# Side-chain swaps in a minibinder against a Rhodobacterales oxidoreductase

The target was a Rhodobacterales oxidoreductase probably involved in sulfite reduction, or possibly one domain of it.

Target sequence: MTQIVSDFGFSPLDKVINYEFYDKASETTKAIDLPSDADLKLFVGDLNQLKIIRIDFPSFADGRGFTLAKLVRIRGFKGHLRAKGHIISDQYAMARRSGFDDVEISQDLADRQPEAEWLFRSNWKEYNFQKRVGFNKMLAINL

Starting binder sequence: SKSDEEAAMMRELVSFLYDLIRKFNFTSEEKKEIKKIVYGDDYEEFLMGFSIKSGIEKLKKLLKYLEKKGKKKAAKEVKKLLKFFEEELKKQ

Every structure and every statement about binding here came from a prediction, and none was measured.

## Trial 1: M48A

With M48A, the design was predicted to bind far more weakly than the start. Met48, in the binder's third helix, had rested against the target's Ile17 and Lys51. Alanine is probably too short to reach that surface, and the variant could not be placed reliably on the target. The starting design remained the current lead.

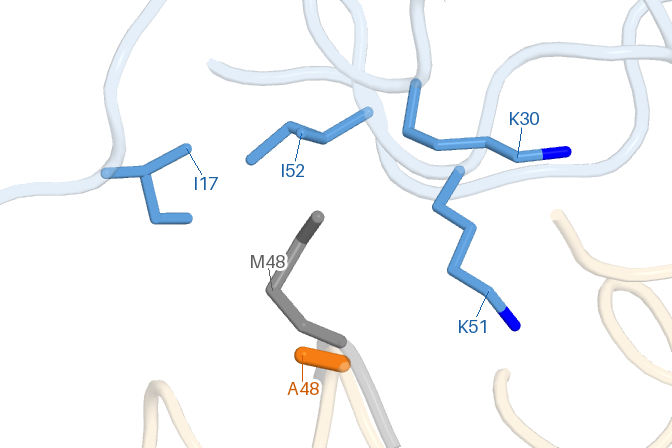
M48A overlaid on the earlier design's pose, with the old side chain in gray, the new one in orange, and target residues Ile17, Lys30, Lys51 and Ile52 in blue. Throughout, dashed lines are the polar contacts of just the one model drawn; the text goes by what most predictions agree on, which may be fewer bonds.

## Trial 2: R11W

The calculation strongly disfavored R11W. Arg11, in the binder's first helix, had formed a salt bridge with the target's Asp101 while lying against Gly79 and the like-charged Arg73. Tryptophan offers bulk but no positive charge to pair with aspartate, which may be why no dependable binding mode emerged. Arginine stayed.

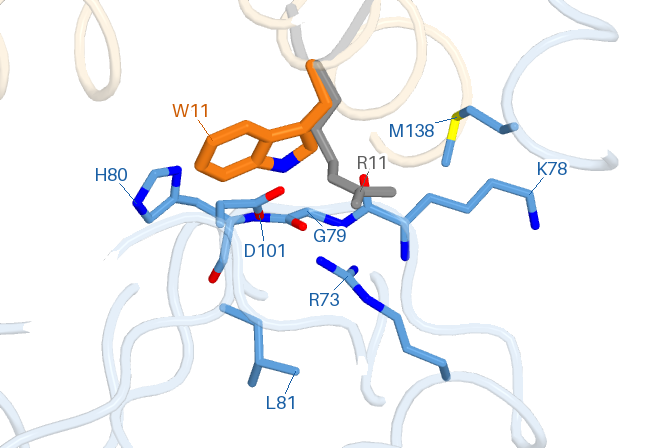
R11W overlaid on the earlier pose, near target residues Arg73, Gly79 and Asp101.

## Trial 3: A8L

A8L was computed to be favorable, and the variant became the current lead. This position in the binder's first helix touched the target's Lys78 both before and after the swap. Lysine has a long hydrocarbon stem beneath its charged tip, and leucine plausibly covered more of it than alanine could.

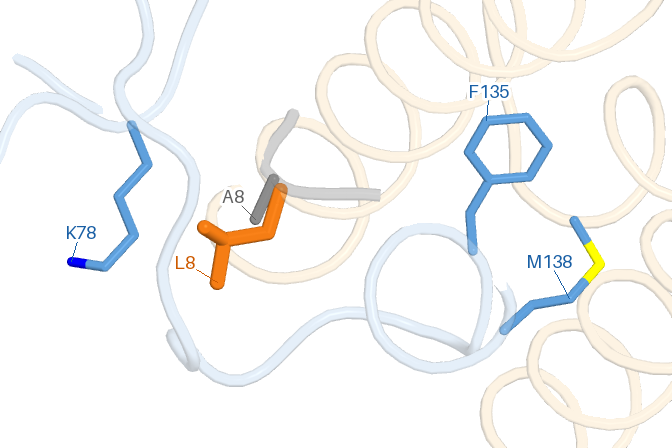
A8L beside the target's Lys78, Phe135 and Met138.

## Trial 4: M48I

The M48I variant was expected to be a weaker binder and was set aside. In the current lead, the binder's Met48 touched the target's Ile17 and Lys30, and its backbone made a hydrogen bond to Lys51. Isoleucine contacted all of these and Ile52, but lacked that bond.

Elsewhere, binder residues Asp4 and Met10 gained interactions, while Lys35 lost its hydrogen bond to the target's Ser11 and Asp42 its salt bridge to the target's Lys15. A branched hydrophobic side chain could apparently fill the site, though perhaps at some cost to how the rest of the binder sat.

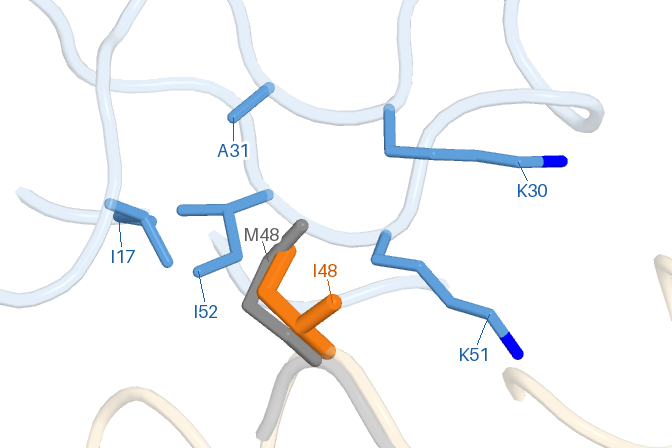
M48I among target residues Ile17, Lys30, Lys51 and Ile52.

## Trial 5: I21L

Much weaker binding was predicted for I21L, so it was dropped. Ile21, in the binder's first helix, had leaned on the target's Phe8, and the variant gave no trustworthy arrangement of the complex. Leucine and isoleucine have the same size but branch at different carbons. That suggested a need for a particular shape beside the ring, although this contact alone did not explain so large an effect.

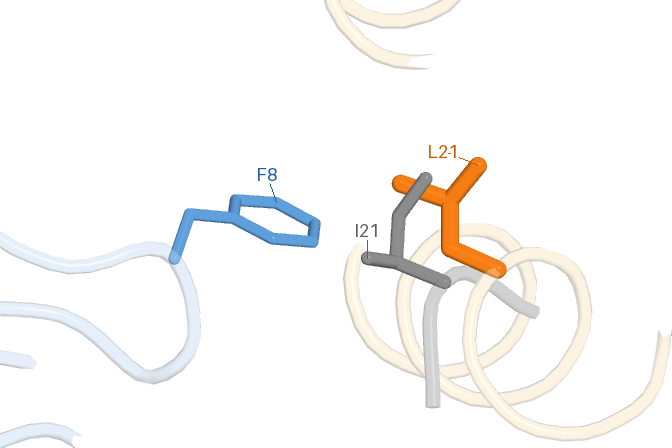
I21L next to the target's Phe8.

## Trial 6: R11Y

R11Y was computed to be highly unfavorable and was not kept. The binder's Arg11 had contacted the target's Gly79 and paired with Asp101, whereas the tyrosine variant had no well-defined placement. Tyrosine can donate a hydrogen bond, but like tryptophan it is neutral, so the missing salt bridge was again a likely cause.

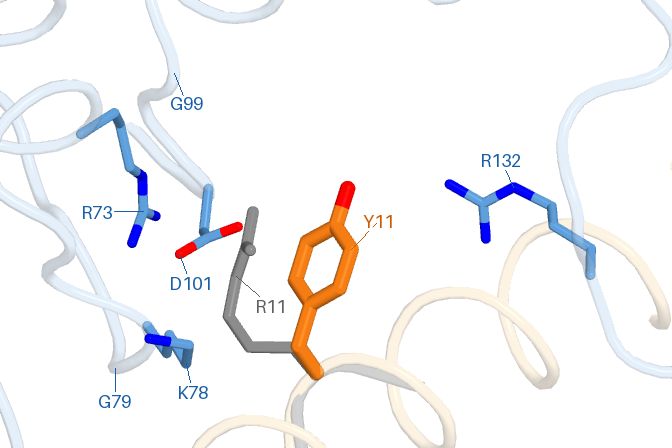
R11Y overlaid on the earlier pose, with the target's Arg73, Gly79 and Asp101.

## Trial 7: D4E

With D4E, the design was predicted to bind much more tightly, and the swap joined A8L in the current lead. Asp4, near the start of the binder's first helix, had touched the target's Asn48 and Lys78. Glutamate kept those contacts and added a hydrogen bond to Asn48. Since the charge was unchanged, the benefit probably came from the reach of an extra methylene group.

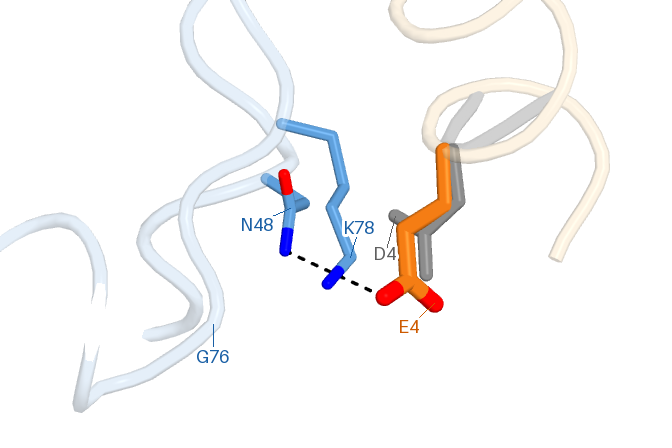
D4E near target residues Asn48, Gly76 and Lys78.

## Trial 8: E4H

E4H was heavily disfavored by the calculation, and the binder kept Glu4. Histidine still touched the target's Asn48, and it made hydrogen bonds to Asp46 and to the backbone of Asn48 and Gln49. However, binder positions 4 and 7 both lost contact with the target's Lys78, and the binder's Ser3 moved its hydrogen bond from the target's Asn48 to Lys30. A long acidic side chain near Lys78 seemed to be worth more than the new hydrogen bonds.

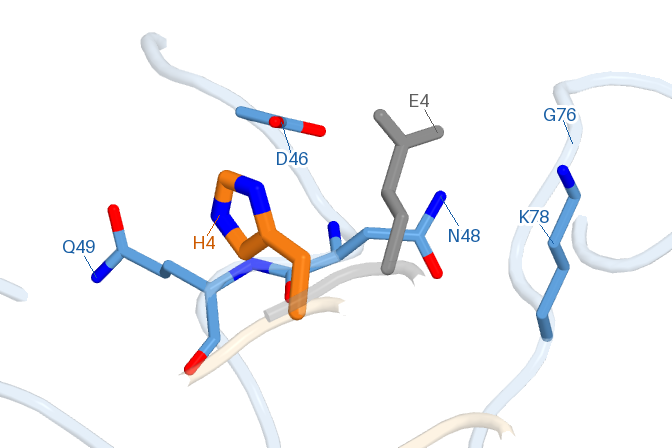
E4H with the target's Asp46, Asn48, Gln49 and Lys78.

## Trial 9: M10Y/R11Y

The double swap M10Y/R11Y, in the binder's first helix, was expected to give a far weaker binder and was discarded. Met10 had only grazed the target's His80, while Tyr10 lay against it and formed a hydrogen bond. Tyr11, however, merely brushed the target's Lys78, the salt bridge to Asp101 was gone, and the binder shifted. The effect of M10Y was not isolated, but it did not rescue a swap already disfavored alone.

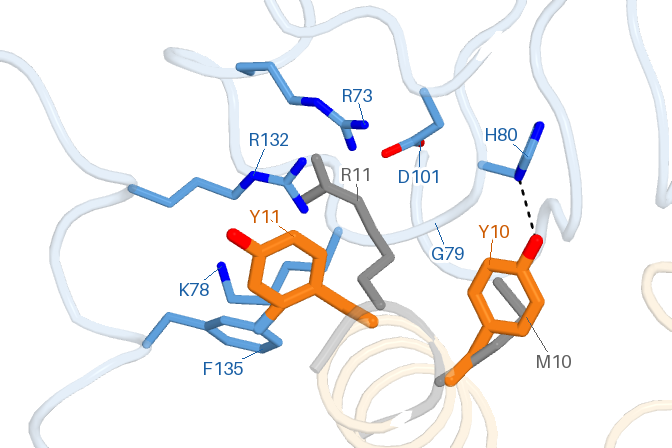
M10Y/R11Y near target residues Lys78, Gly79, His80 and Asp101.

## Trial 10: R11E/L47V

R11E/L47V was computed to be very unfavorable, leaving the current lead unchanged. The binder's Arg11 had paired with the target's Asp101, and Leu47, in the third helix, had rested on the target's His80. No reliable complex was obtained. Glutamate would be expected to repel Asp101, and valine might fall short of His80, but the trial could not separate these effects.

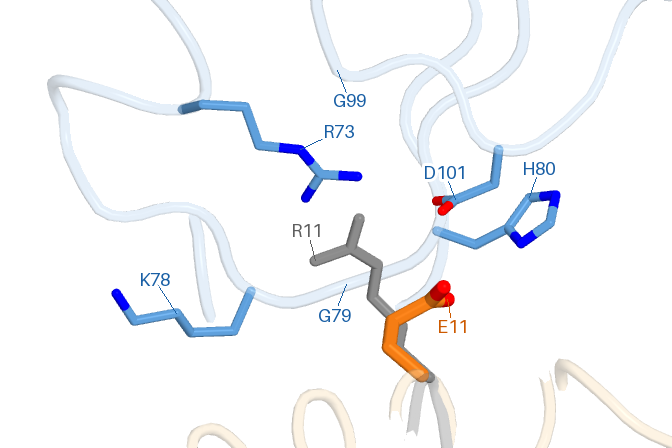
R11E overlaid on the earlier pose, beside the target's Arg73, His80 and Asp101.

## Trial 11: R11Y/Y18F

The R11Y/Y18F variant was predicted to bind far more weakly and was not carried forward. Tyr18, in the binder's first helix, had lain against the target's Asp7 and Phe8, and phenylalanine removed only its hydroxyl. The variant's position on the target was uncertain. Losing Arg11 and its salt bridge had been enough to cause that before, so little could be learned about Y18F.

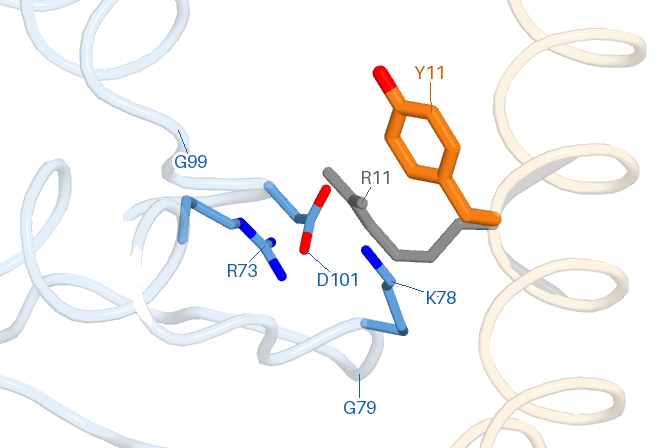
R11Y overlaid on the earlier pose, among target residues Arg73, Lys78, Gly79 and Asp101.

## Trial 12: S15E

The calculation favored S15E, which entered the current lead. Ser15, in the binder's first helix, had made only glancing contact with the target's Lys125. Glutamate formed salt bridges with both Lys125 and Arg96 of the target. These apparently outweighed its closeness to the target's acidic Asp7 and Asp101, as well as the loss of the hydrogen bond from the binder's Lys35 to the target's Ser11.

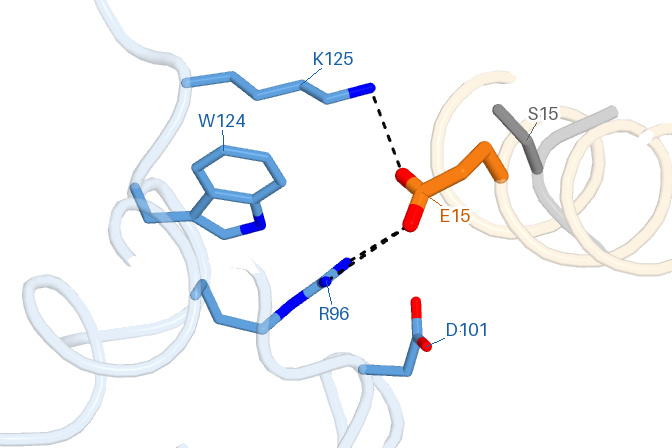
S15E with target residues Arg96, Asp101, Trp124 and Lys125.

## Trial 13: L17Q

A much weaker binder was expected from L17Q, and the swap was rejected. Leu17, in the binder's first helix, had been one of several side chains around the target's Phe8. The variant could not be positioned with any certainty. Burying a polar amide against a phenyl ring, without good hydrogen-bond partners, was probably costly.

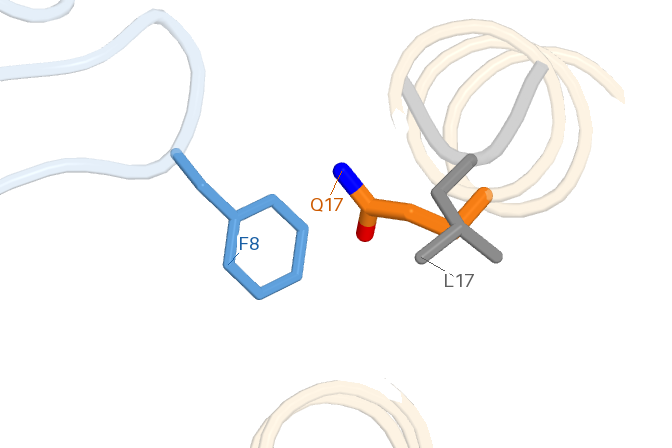
L17Q beside the target's Phe8.

## Trial 14: L17A/G49N

L17A/G49N was predicted to bind more tightly, and both swaps passed into the current lead. The binder's Ala17 still touched the target's Phe8, while position 49, in the third helix, had no consistent target contact before or after. In the binder's second helix, Ile34 now reached Phe8, and Lys35 made hydrogen bonds to the target's Ser11 and Phe10 backbone. The binder's Glu45 lost a salt bridge to the target's Lys15.

Alanine, nonpolar unlike glutamine and smaller than leucine, may have let the second helix settle closer. Replacing a flexible glycine may also have steadied the binder, so neither swap could be credited alone.

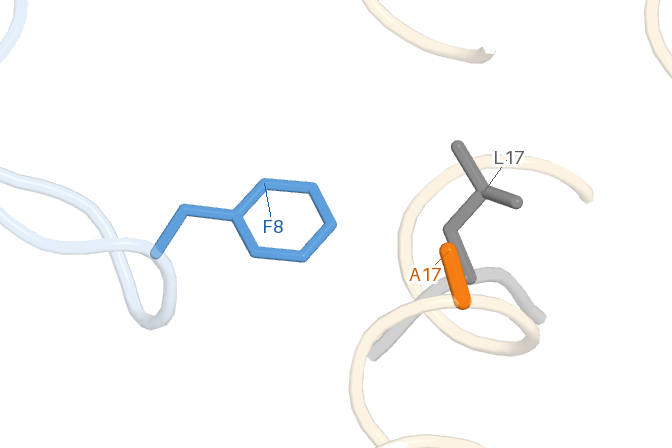
L17A next to the target's Phe8.

## Trial 15: A7R

A7R was computed to be roughly neutral and was not adopted. Ala7, in the binder's first helix, had touched only the target's Lys78. Arginine also reached Leu50, Lys51 and Gly79 and made hydrogen bonds to the target's backbone at Asn48, Gln49 and Leu50. It came close to the target's positive Lys30, however, and the binder's Ser3 lost its hydrogen bond to Asn48. Repulsion and the cost of immobilizing a long side chain may have cancelled the gains.

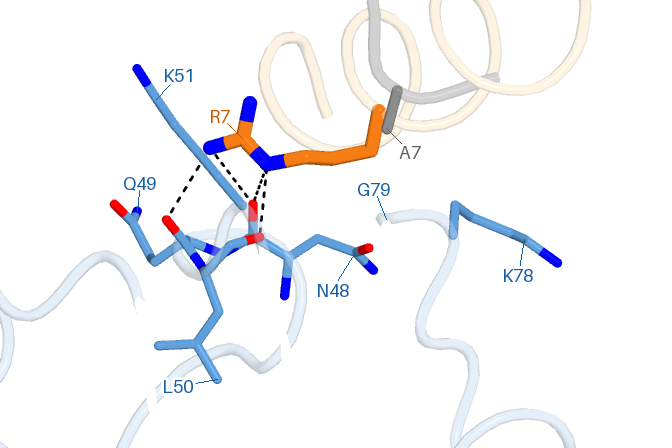
A7R among target residues Asn48, Gln49, Leu50, Lys51 and Lys78.

## Trial 16: L47Y

The calculation strongly disfavored L47Y, so leucine stayed in the binder's third helix. Both side chains contacted the target's His80. Some contacts appeared elsewhere, but the binder's Tyr39 lost its hydrogen bond to the target's Ser6, and its Glu12 parted from the target's Leu139. The larger ring may have disturbed the fit, though the contacts did not clearly account for the size of the penalty.

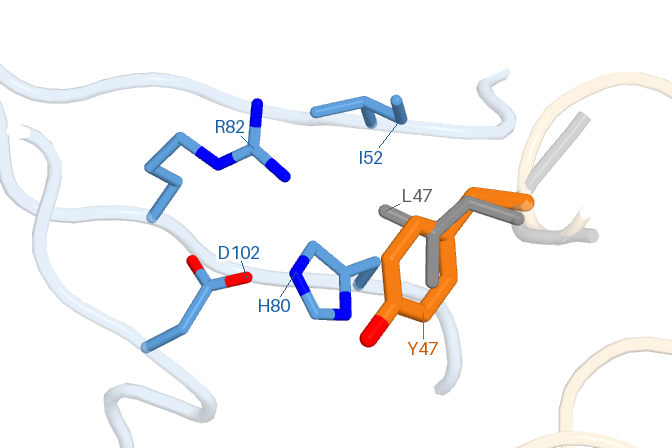
L47Y with the target's Ile52, His80, Arg82 and Asp102.

## Trial 17: F50I

With F50I, the design was predicted to bind far more weakly, and the current lead was retained. Phe50, in a binder loop, had scarcely reached the target's Lys51. Ile50 made a backbone hydrogen bond to that residue, but the binder shifted, and its Ser3, Glu12 and Ala17 lost their respective interactions with the target's Asn48, Leu139 and Phe8. Phenylalanine may have supported the binder's own structure and so positioned distant contacts.

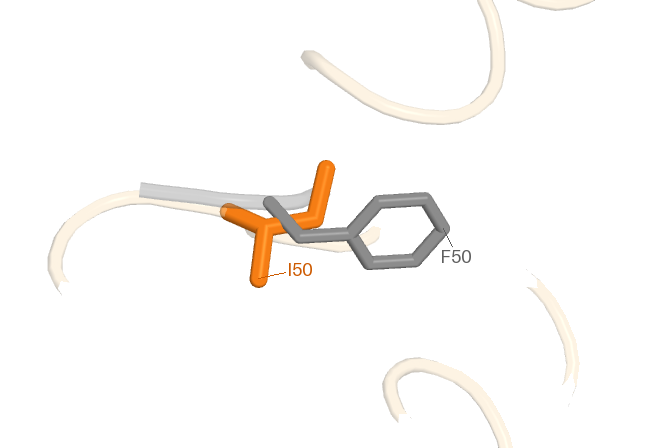
F50I, with no target residue close enough to be drawn.

## The final design and what this target wants

The best design overall came from trial 14 and carried D4E/A8L/S15E/L17A/G49N. It was expected to be a far stronger binder than the start, and its interface was modelled with confidence.

Final binder sequence: SKSEEEALMMRELVEFAYDLIRKFNFTSEEKKEIKKIVYGDDYEEFLMNFSIKSGIEKLKKLLKYLEKKGKKKAAKEVKKLLKFFEEELKKQ

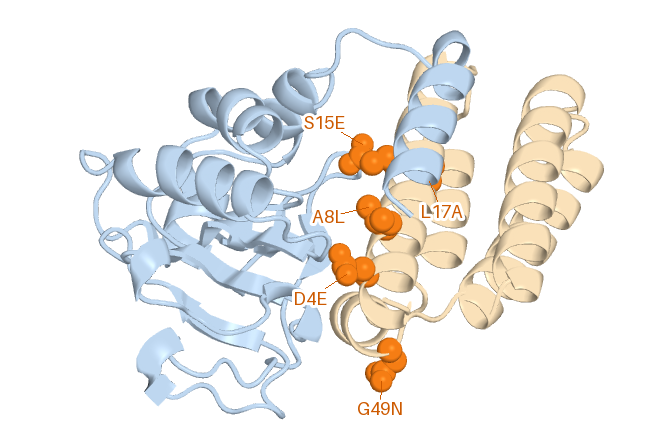
The whole final complex, with the target in pale blue, the binder in pale orange, and the side chains that differ from the start as orange spheres.

The predictions favored well-placed charges along the binder's first helix. Arg11 paired with the target's Asp101, and every variant lacking it was strongly disfavored. Glutamate suited binder position 15, facing the target's Arg96 and Lys125. It also suited position 4, beside the target's Asn48 and Lys78, although its hydrogen bond to Asn48 was absent from the final model.

They also favored nonpolar side chains of particular shapes. The target's Phe8 was surrounded by the binder's Ala17, Tyr18, Ile21, Ile34, Lys35 and Tyr39. Leucine was preferred at binder position 8, against the target's Lys78, Leu139 and Leu143, and at position 47, against His80. Methionine was preferred at position 48, against the target's Ile17 and Lys51.

The binder changes to avoid, according to the calculations, were aromatic residues and probably acidic ones at 11, histidine at 4, glutamine at 17, leucine at 21, tyrosine at 47, a short or branched residue at 48, and isoleucine in place of Phe50. Extra contacts alone did not ensure tighter predicted binding, especially when existing ones were lost in exchange.